Client: The target is IscA, an iron-binding protein of Fe-S cluster assembly from Pseudonocardiaceae, and my binder is an antibody Fv.

Target sequence: MLALTETAAEAISNILETNEMPEGSGLRIAATPNMAEEGLELSVAPNPAADDTVLEGGGAVIFLEPMAASALDDKVLDVERIPENESDGSGDEYRFAITPQSELQG

Starting design: VH: QVQLQQWGAGLLKPSETLSLTCAVYGGSLQSAVFSWIRQPPGKGLEWIGEINRSGSTNYNPSLKSRVTMSVDTSKNQFSLKVSSVTAADTAVYFCARSLWGQVGGRVWGKGTTVTVSS VL: QSVLTQPPSASGTPGQRVSISCSGSSSNIGWREVWWYQQLPGTAPKLLIFIDKLRPSGVPDRFSGSKSGTSASLAISGLRSEDEADYYCAAFDSSLNAEVFGTGTKVTVL

Structure prediction before any mutation:
């Protein structure tokens, strides 16, 4: 199952709030069919798609398209805040990263 | 679909300032980061740096003293300047746009050949 | 000086499997996701593998990526003449606060 750091959860919550999304909204992560020149597709969404996996933690809501859920199953979503940017939730102050979960998990 | 067009002077003399511009057409700009990457003839790729829409920059430490990037959000353009060029700065220069840091993928421009005459 | 190290070349005959290593460190591959790019002569790099092992749509399943510890590997099974290109790994390096590319591998189909 994809895990989130505390900083990633805060960033996602801020992005949803900045976009004025309704309650129940989430950040949707998908591996869509036409991604030959791009990585995963991330977007804010008002609700999950029928087959999405829903993750909640630390005030964040994430919807994972089935292929993305499988691909990210052993990963951590992390965020690095880029300094000096305004705190008004522009979203431009974040760099998202994918890191491995601990290999010592049993 | 997003597309990038890039332009700038392709022939420079040593000590001049390289100046390139990239325009972004279409696509999402949410959490967008704009990058410059170069490739000397017959050699590998070198990341030069990046800038976001707020103008916050992050540069390759080996080039940092000579590199300046800027963004013009009213035109959806971002620019690269490299001062005090030498023959070692001869390369194809690519602009790129990434979304959500490295997770949301990257779209590349077609490249601009820059030659510094000796 | 942080460098992701790749062999400078690799070759095979049509139908063979070719593997390309990418050696890094704990500050890059050991911590962050790995990308692979294919570059045909005179073109911009094209994304081939992202987040260690994922293929964008349109990339054949004969391309596969893997990662273990501080190293990554790209494998091309069923090698074809159209696979003759330069291949680069890439990752973010937390010590440099910079993106780093591998040294590049030229694949030749014999």
């Amino acid at each position: 199952m994809l895990a989130l750091t505390e900083t990633a959860a805060e960033a996602i919550s801020n992005i949803l709030e900045t976009n004025e999304m309704p309650e129940g909204s989430g950040l949707r992560i998908a591996a869509t069919p036409n991604m030959a020149e791009e990585g995963l597709e991330l977007s804010v969404a008002p609700n999950p798609a029928a087959d999405d996996t829903v993750l909640e933690g630390g005030g964040a809501v994430i919807f994972l398209e089935p292929m993305a859920a499988s691909a990210l199953d052993d990963k951590v979503l992390d965020v690095e805040r880029i300094p000096e940017n305004e705190s008004d939730g522009s979203g431009d102050e974040y760099r998202f990263a994918i890191t491995p979960q601990s290999e010592l998990q049993g | 679909q997003v597309q990038l067009q890039q332009w700038g002077a392709g022939l420079l003399k040593p000590s001049e300032t390289l100046s390139l511009t990239c325009a972004v057409y279409g696509g999402s700009l949410q959490s967008a980061v704009f990058s410059w990457i170069r490739q000397p003839p017959g050699k590998g790729l070198e990341w030069i740096g990046e800038i976001n829409r707020s103008g916050s920059t992050n540069y390759n430490p080996s080039l940092k003293s000579r590199v300046t990037m800027s963004v013009d959000t009213s035109k959806n353009q971002f620019s690269l300047k490299v001062s005090s060029v030498t023959a070692a700065d001869t390369a194809v220069y690519f602009c790129a746009r990434s979304l959500w840091g490295q997770v949301g993928g990257r779209v590349w421009g077609k490249g601009t050949t820059v030659t510094v005459s000796s | 000086q942080s460098v992701l190290t790749q062999p400078p070349s690799a070759s095979g005959t049509p139908g063979q499997r070719v593997s390309i290593s990418c050696s890094g460190s704990s500050s890059n591959i050991g911590w962050r996701e790995v990308w692979w790019y294919q570059q045909l002569p005179g073109t911009a790099p094209k994304l081939l593998i992202f987040i260690d092992k994922l293929r964008p749509s349109g990339v054949p399943d004969r391309f596969s990526g893997s990662k273990s510890g501080t190293s990554a590997s790209l494998a091309i099974s069923g090698l074809r003449s159209e696979d003759e290109a330069d291949y680069y790994c890439a990752a973010f390096d937390s010590s440099l606060n910079a993106e780093v590319f591998g040294t590049g591998t030229k694949v030749t189909v014999l």

What does the site look like?

Consultant: It spans several strands and their neighbouring loops and helices, mixing hydrophobic residues such as Leu40, Leu42, Phe96 and Ile98 with charged ones such as Lys75 and Arg95. All structures and outcomes here are computed, not measured. HC and LC mark the binder's heavy and light chains, each numbered sequentially; residues without a chain label are the target's.

Client: What happens with HC p.Trp100Leu and LC p.Phe50Asp together?

Consultant: HC Trp100, in CDR-H3, rests against Ile15, Leu27, Leu42 and Phe96 and hydrogen-bonds to the Leu42 backbone. Framework residue LC Phe50 covers Gly39 and Leu40. The design is predicted to bind more weakly than the start, which remains the current lead. No reliable pose emerges, but removing aromatic rings from a hydrophobic surface is a plausible cause.

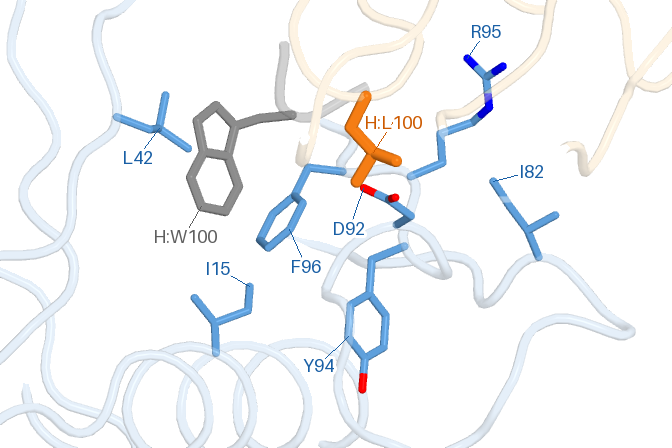
HC p.Trp100Leu near Ile15, Leu42 and Phe96, with the old side chain gray, the new one orange and target residues blue. Throughout, dashed lines are the polar contacts of just the one model drawn; only those that persist from model to model count as bonds in the text.

Client: And HC p.Arg106Leu?

Consultant: This CDR-H3 arginine only grazes Glu37 and Glu38. Predicted affinity is lower with leucine, and the binding mode is uncertain. A positive charge may help beside this acidic loop even without a salt bridge.

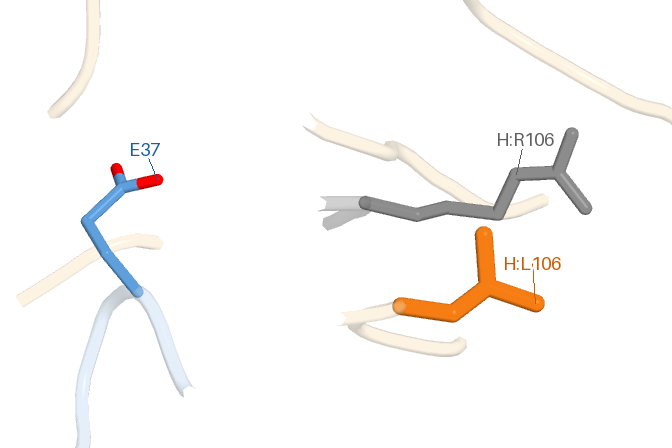
HC p.Arg106Leu beside target Glu37.

Client: Suppose HC p.Trp100Leu is paired with LC p.Glu33Asn.

Consultant: The tryptophan fills the hydrophobic patch around Leu42, while LC Glu33, in CDR-L1, lies against Ala97 and Ile98 and hydrogen-bonds to the latter's backbone. The pair is predicted to be damaging. The complex is not confidently placed; leucine probably fills the patch less well, though either mutation could be responsible.

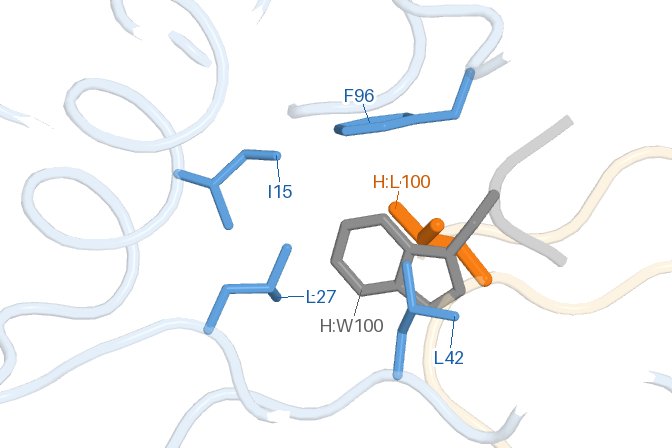
HC p.Trp100Leu among target Ile15, Leu27, Leu42 and Phe96.

Client: What about HC p.Val103Asn with LC p.Pro56Asn?

Consultant: HC Val103, in CDR-H3, pairs its backbone with Leu40 and nestles among Leu40, Leu42, Phe96 and Ile98. LC Pro56, in CDR-L2, touches Ala36. Predicted binding is weaker, with no dependable geometry. Burying a polar amide among nonpolar side chains is usually costly, which may apply at HC 103, but the proline's loss could contribute.

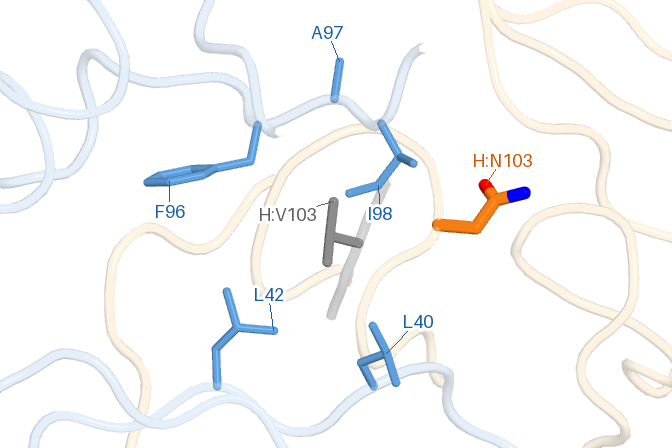
HC p.Val103Asn amid target Leu40, Leu42, Phe96 and Ile98.

Client: How does HC p.Arg53His fare?

Consultant: This CDR-H2 arginine has no stable contact with the target. The design is predicted to bind more weakly, and its pose is unresolved. The contacts do not explain why.

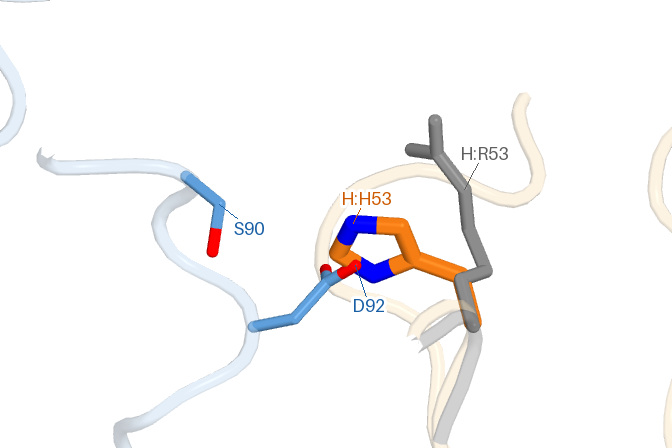
HC p.Arg53His near target Ser90 and Asp92.

Client: And LC p.Ile51Leu?

Consultant: LC Ile51, in CDR-L2, sits against Leu40 and Ile98. The mutation is predicted to be deleterious and leaves no trustworthy pose. Leucine has the same size and similar hydrophobicity, so the position of the branch probably matters to the fit.

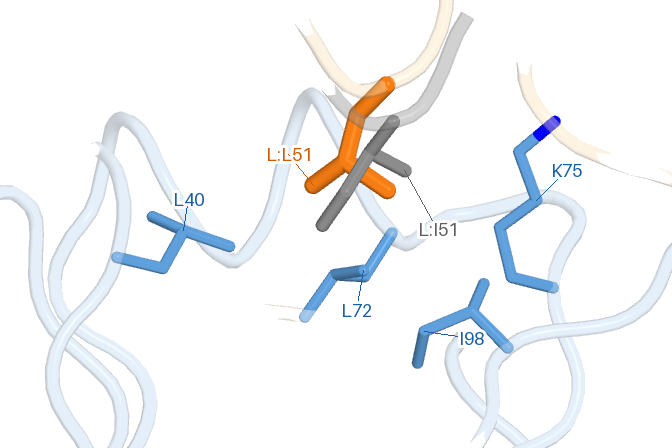
LC p.Ile51Leu with target Leu40, Leu72, Lys75 and Ile98.

Client: What do HC p.Ser31Asn and LC p.Trp31Gly do together?

Consultant: HC Ser31, in CDR-H1, makes no lasting contact, and LC Trp31, in CDR-L1, skims Ile98, Thr99 and Pro100. This design is predicted to bind more tightly and becomes the current lead, carrying both mutations forward. The asparagine brushes Asp92, Tyr94 and Phe96, and the glycine just reaches Thr99. The gain may come from a longer polar side chain, from shedding a bulky ring that makes little contact, or both.

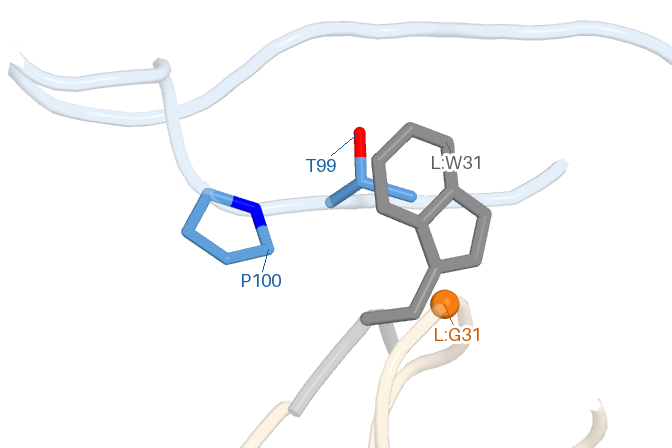
LC p.Trp31Gly beside target Thr99 and Pro100.

Client: On that background, what about LC p.Lys53Phe?

Consultant: In the current lead, this CDR-L2 lysine forms a salt bridge with Asp74. With phenylalanine, predicted affinity is lower. The ring leans on Ala71 instead. Elsewhere, HC Asn52 switches its hydrogen bond from the Asp92 backbone to Glu93, and HC Trp100 gains a backbone bond with Phe96 but leaves Leu27. The new contacts apparently do not repay the lost charge pair.

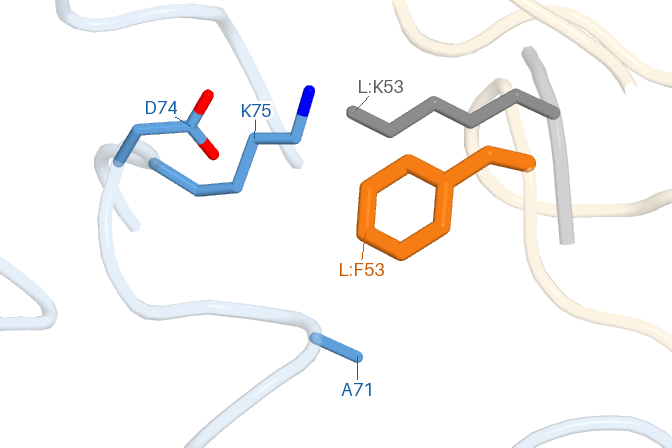
LC p.Lys53Phe with target Ala71, Asp74 and Lys75.

Client: And LC p.Arg32Tyr?

Consultant: This CDR-L1 arginine lies against Ala97; its starting salt bridge with Glu80 is absent from the current lead. Tyrosine is predicted to be severely damaging, and no clear pose results. Perhaps a large, rigid phenol ring cannot fit where the flexible arginine does.

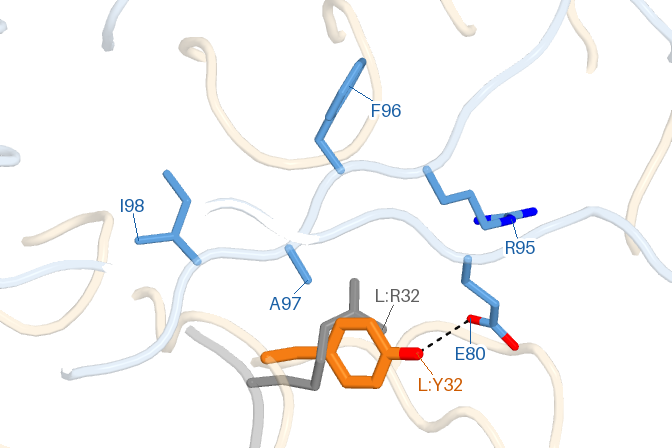
LC p.Arg32Tyr near target Glu80, Arg95 and Ala97.

Client: Consider HC p.Gly104Glu with LC p.Gly31Arg, p.Arg32Gln and p.Lys53Ile.

Consultant: HC Gly104, in CDR-H3, lightly touches Gly39, Leu40 and Leu42. LC Gly31 grazes Thr99, LC Arg32 meets Ala97, and LC Lys53 pairs with Asp74. Predicted binding is far weaker. There is no reliable structure to inspect, but losing the salt bridge and crowding a carboxylate against leucines are both suspects.

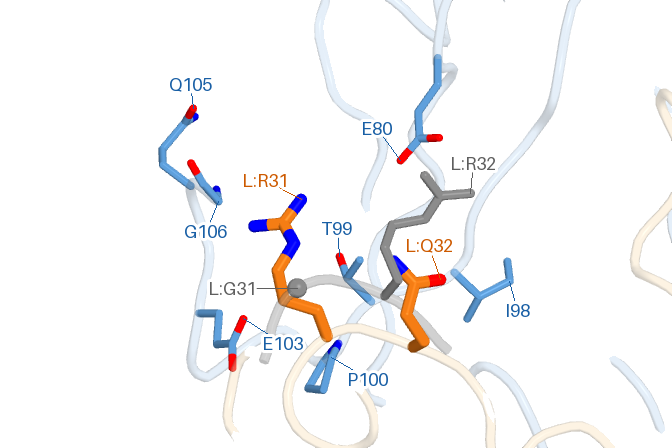
LC p.Gly31Arg and p.Arg32Gln near target Glu80, Ile98, Thr99 and Pro100.

Client: What does HC p.Trp100Val do alone?

Consultant: The tryptophan still contacts Ile15, Leu27, Leu42 and Phe96. Predicted affinity is much lower with valine, and the Fv has no well-defined placement. Here the position is isolated, and hydrophobicity alone seems insufficient: a small branched side chain probably cannot span the patch that an indole covers.

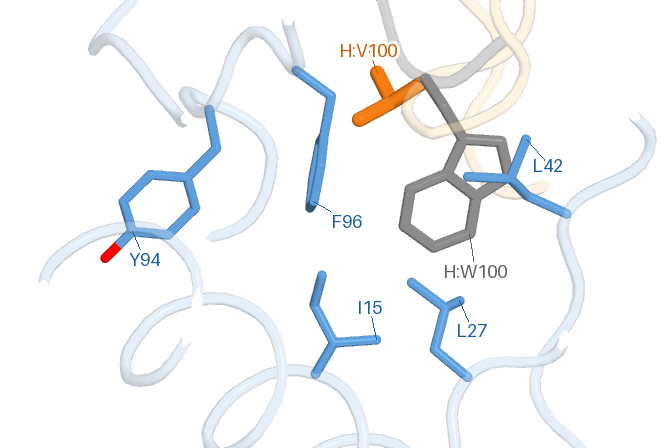
HC p.Trp100Val among target Ile15, Leu27, Leu42 and Phe96.

Client: How about HC p.Ser54Tyr and p.Tyr59Phe with LC p.Leu54Pro and p.Asn97Phe?

Consultant: In CDR-H2, HC Ser54 just reaches Ser90 and HC Tyr59 has no consistent contact. LC Leu54, in CDR-L2, rests on Ala71, while LC Asn97, in CDR-L3, has no regular target partner. The combination is predicted to be advantageous and becomes the current lead.

HC Tyr54 now lies against Glu84 and Glu93 and hydrogen-bonds to the Gly91 backbone. Glu93 also gains packing and a salt bridge from HC Arg53, and a bond from the HC Asn31 backbone. LC Pro54 keeps the Ala71 contact, and neither phenylalanine engages the target. HC Asn52 loses its bond to Asp92, HC Trp100 leaves Leu27, and HC Val103 leaves Leu42. The network around Glu93 is the likeliest benefit, although the tyrosine's effect is not isolated.

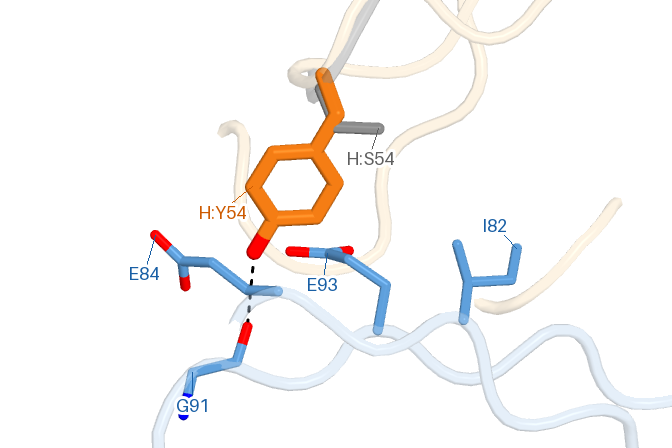
HC p.Ser54Tyr with target Ile82, Glu84, Gly91 and Glu93.

Client: What if LC p.Pro54Leu restores the leucine?

Consultant: The proline sits against Ala71. The reversal is predicted to bind more weakly, so proline stays. Leucine also touches Ala71, but HC Arg53 no longer packs against Glu93. The local contacts do not explain the difference; a subtle shift of the whole Fv might.

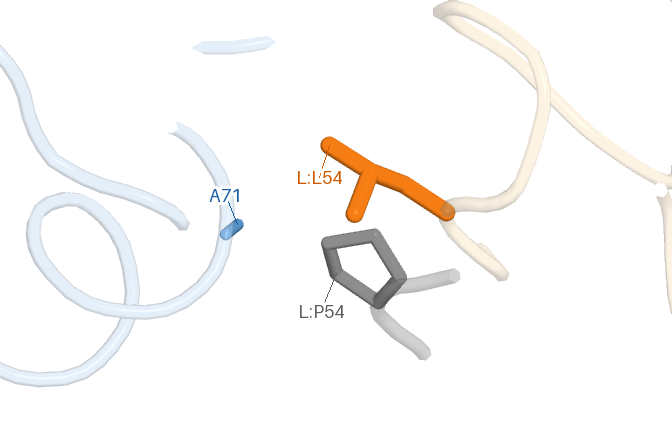
LC p.Pro54Leu beside target Ala71.

Client: And restoring asparagine with LC p.Phe97Asn?

Consultant: The phenylalanine has no persistent target contact. Predicted binding is stronger with asparagine, making this the current lead. Asparagine does not engage the target either, so the contacts offer no explanation. It does suggest that a favorable group of mutations can conceal an unfavorable member.

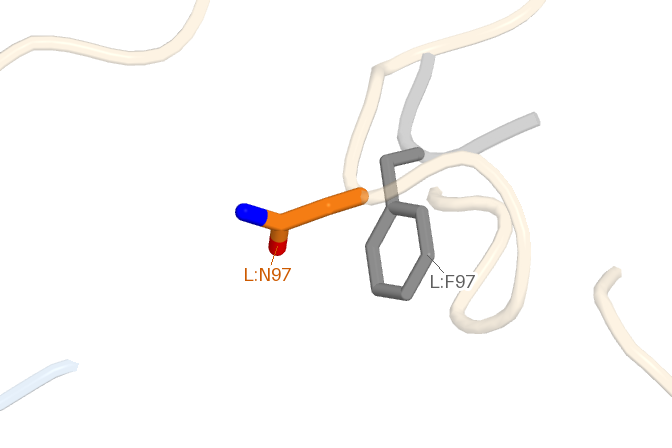
LC p.Phe97Asn, with no target residue close enough to draw.

Client: What about HC p.Asn31Tyr and p.Arg53Gly with LC p.Gly30Ala and p.Gly31Ile?

Consultant: HC Asn31 hydrogen-bonds with Glu93 and the Tyr94 backbone, and HC Arg53 holds Glu93 by packing and a salt bridge. In CDR-L1, LC Gly30 skims Pro100, and LC Gly31 skims Ile98 and Thr99. The set is predicted to be strongly deleterious.

HC Tyr31 meets Ile15, HC Gly53 has no stable contact, and the new LC side chains remain peripheral. HC Tyr54 loses Glu84 and Gly91, and LC Arg32 loses Ala97. Gains elsewhere, including a bond from HC Asn52 to Glu93, seem unable to offset the disrupted polar network.

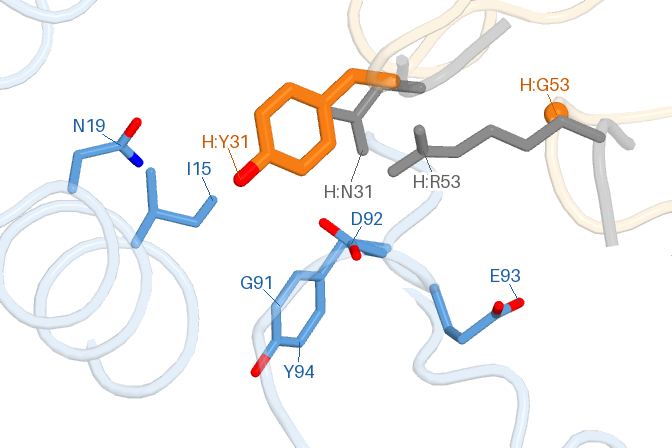
HC p.Asn31Tyr and p.Arg53Gly near target Ile15, Glu93 and Tyr94.

Client: And HC p.Tyr54Leu, p.Trp100Asp and p.Gly101Arg with LC p.Phe92Tyr?

Consultant: HC Tyr54 engages Glu84, Gly91 and Glu93. HC Trp100 contacts Ile15, Leu42, Tyr94 and Phe96, pairing backbones with Phe96. HC Gly101 brushes Tyr94 through Phe96, and LC Phe92, in CDR-L3, leans on Arg95. This design is predicted to bind far more weakly, without a credible pose. Aspartate in the hydrophobic patch is a likely cause, and arginine beside Arg95 may add crowding and repulsion, but their shares cannot be separated.

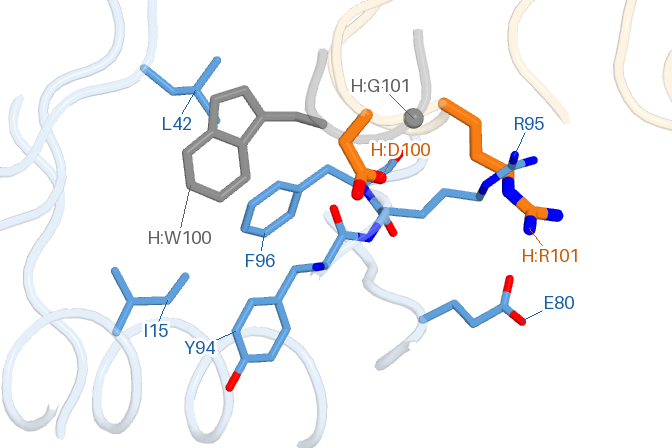
HC p.Trp100Asp and p.Gly101Arg near target Ile15, Leu42, Arg95 and Phe96.

Client: How do HC p.Asn52Ser and p.Arg53Gly fare with LC p.Glu33Met and p.Asp52Ser?

Consultant: HC Asn52 grazes Ile82 and Glu93, and HC Arg53 pairs with Glu93. LC Glu33 touches Ile98 and bonds to its backbone, while LC Asp52, in CDR-L2, forms a salt bridge with Lys75. Predicted affinity is far lower, and the arrangement is uncertain. Removing charge partners from both chains plausibly loosens separate parts of the interface at once.

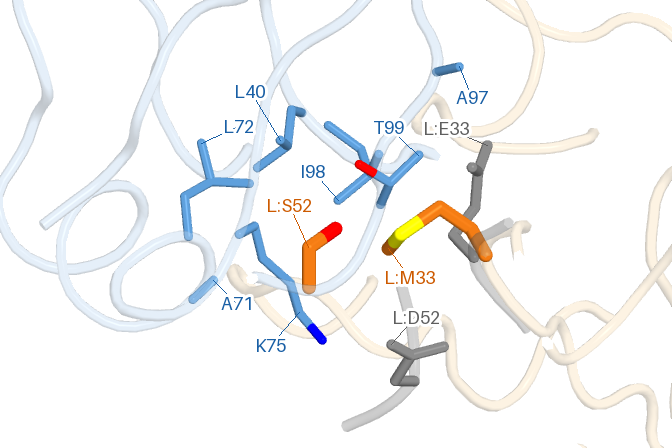
LC p.Glu33Met and p.Asp52Ser near target Lys75, Ala97 and Ile98.

Client: What about LC p.Arg32His with LC p.Pro54Leu?

Consultant: The arginine rests on Ala97 and the proline on Ala71. The pair is predicted to be beneficial and becomes the current lead. Histidine lightly touches Ile98, Thr99 and Pro100, while leucine now reaches Met67 as well as Ala71. HC Asn31 gains packing against Glu93, HC Trp100 bonds to the Leu42 backbone, and HC Gly105 pairs backbones with Glu38, though LC Glu33 loses a bond to Ile98.

Since this leucine alone is unfavorable in an earlier background, its effect may depend on context, or histidine may outweigh it. Smaller than arginine or tyrosine, histidine could let the Fv settle differently.

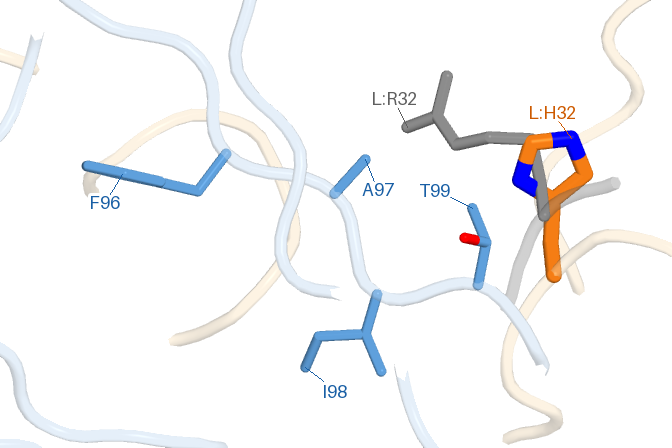
LC p.Arg32His near target Phe96, Ala97, Ile98 and Thr99.

Client: Which design is best overall?

Consultant: That one, with predicted binding far stronger than the start's and a confidently modelled interface. It carries HC p.Ser31Asn, p.Ser54Tyr and p.Tyr59Phe, plus LC p.Trp31Gly and p.Arg32His.

Its sequence: VH: QVQLQQWGAGLLKPSETLSLTCAVYGGSLQNAVFSWIRQPPGKGLEWIGEINRYGSTNFNPSLKSRVTMSVDTSKNQFSLKVSSVTAADTAVYFCARSLWGQVGGRVWGKGTTVTVSS VL: QSVLTQPPSASGTPGQRVSISCSGSSSNIGGHEVWWYQQLPGTAPKLLIFIDKLRPSGVPDRFSGSKSGTSASLAISGLRSEDEADYYCAAFDSSLNAEVFGTGTKVTVL

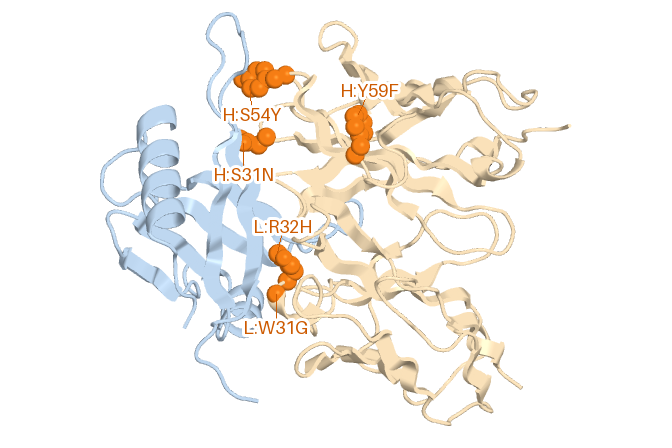
The whole final complex, with the target pale blue, the binder pale orange and side chains that differ from the start as orange spheres.

Client: So what does this target want from a binder?

Consultant: The predictions favor a closely fitted hydrophobic core: tryptophan at HC 100 against Ile15, Leu42 and Phe96, and isoleucine at LC 51 against Leu40 and Ile98. Single mutations support both choices. Nonpolar HC Val103 and aromatic LC Phe50 extend that core, on evidence from paired mutations, while the CDR-H3 backbone bonds with Glu38, Leu40 and Phe96.

Around the core, they favor complementary charges: HC Arg53 at Glu93, HC Arg106 near Glu37 and Glu38, LC Asp52 at Lys75, and lysine at LC 53. HC Glu50 and HC Arg97 also pair with Arg95 and Glu37, respectively, though neither is varied. The best design adds hydrogen-bonding HC Asn31 and HC Tyr54 around Glu93, with glycine at LC 31 and histidine at LC 32.

The predictions argue against shrinking the core or making it polar, trading salt bridges for hydrophobic contact, and placing tyrosine at LC 32 or phenylalanine at LC 97. Less certainly, they also disfavor charged side chains in place of HC Gly101 and HC Gly104.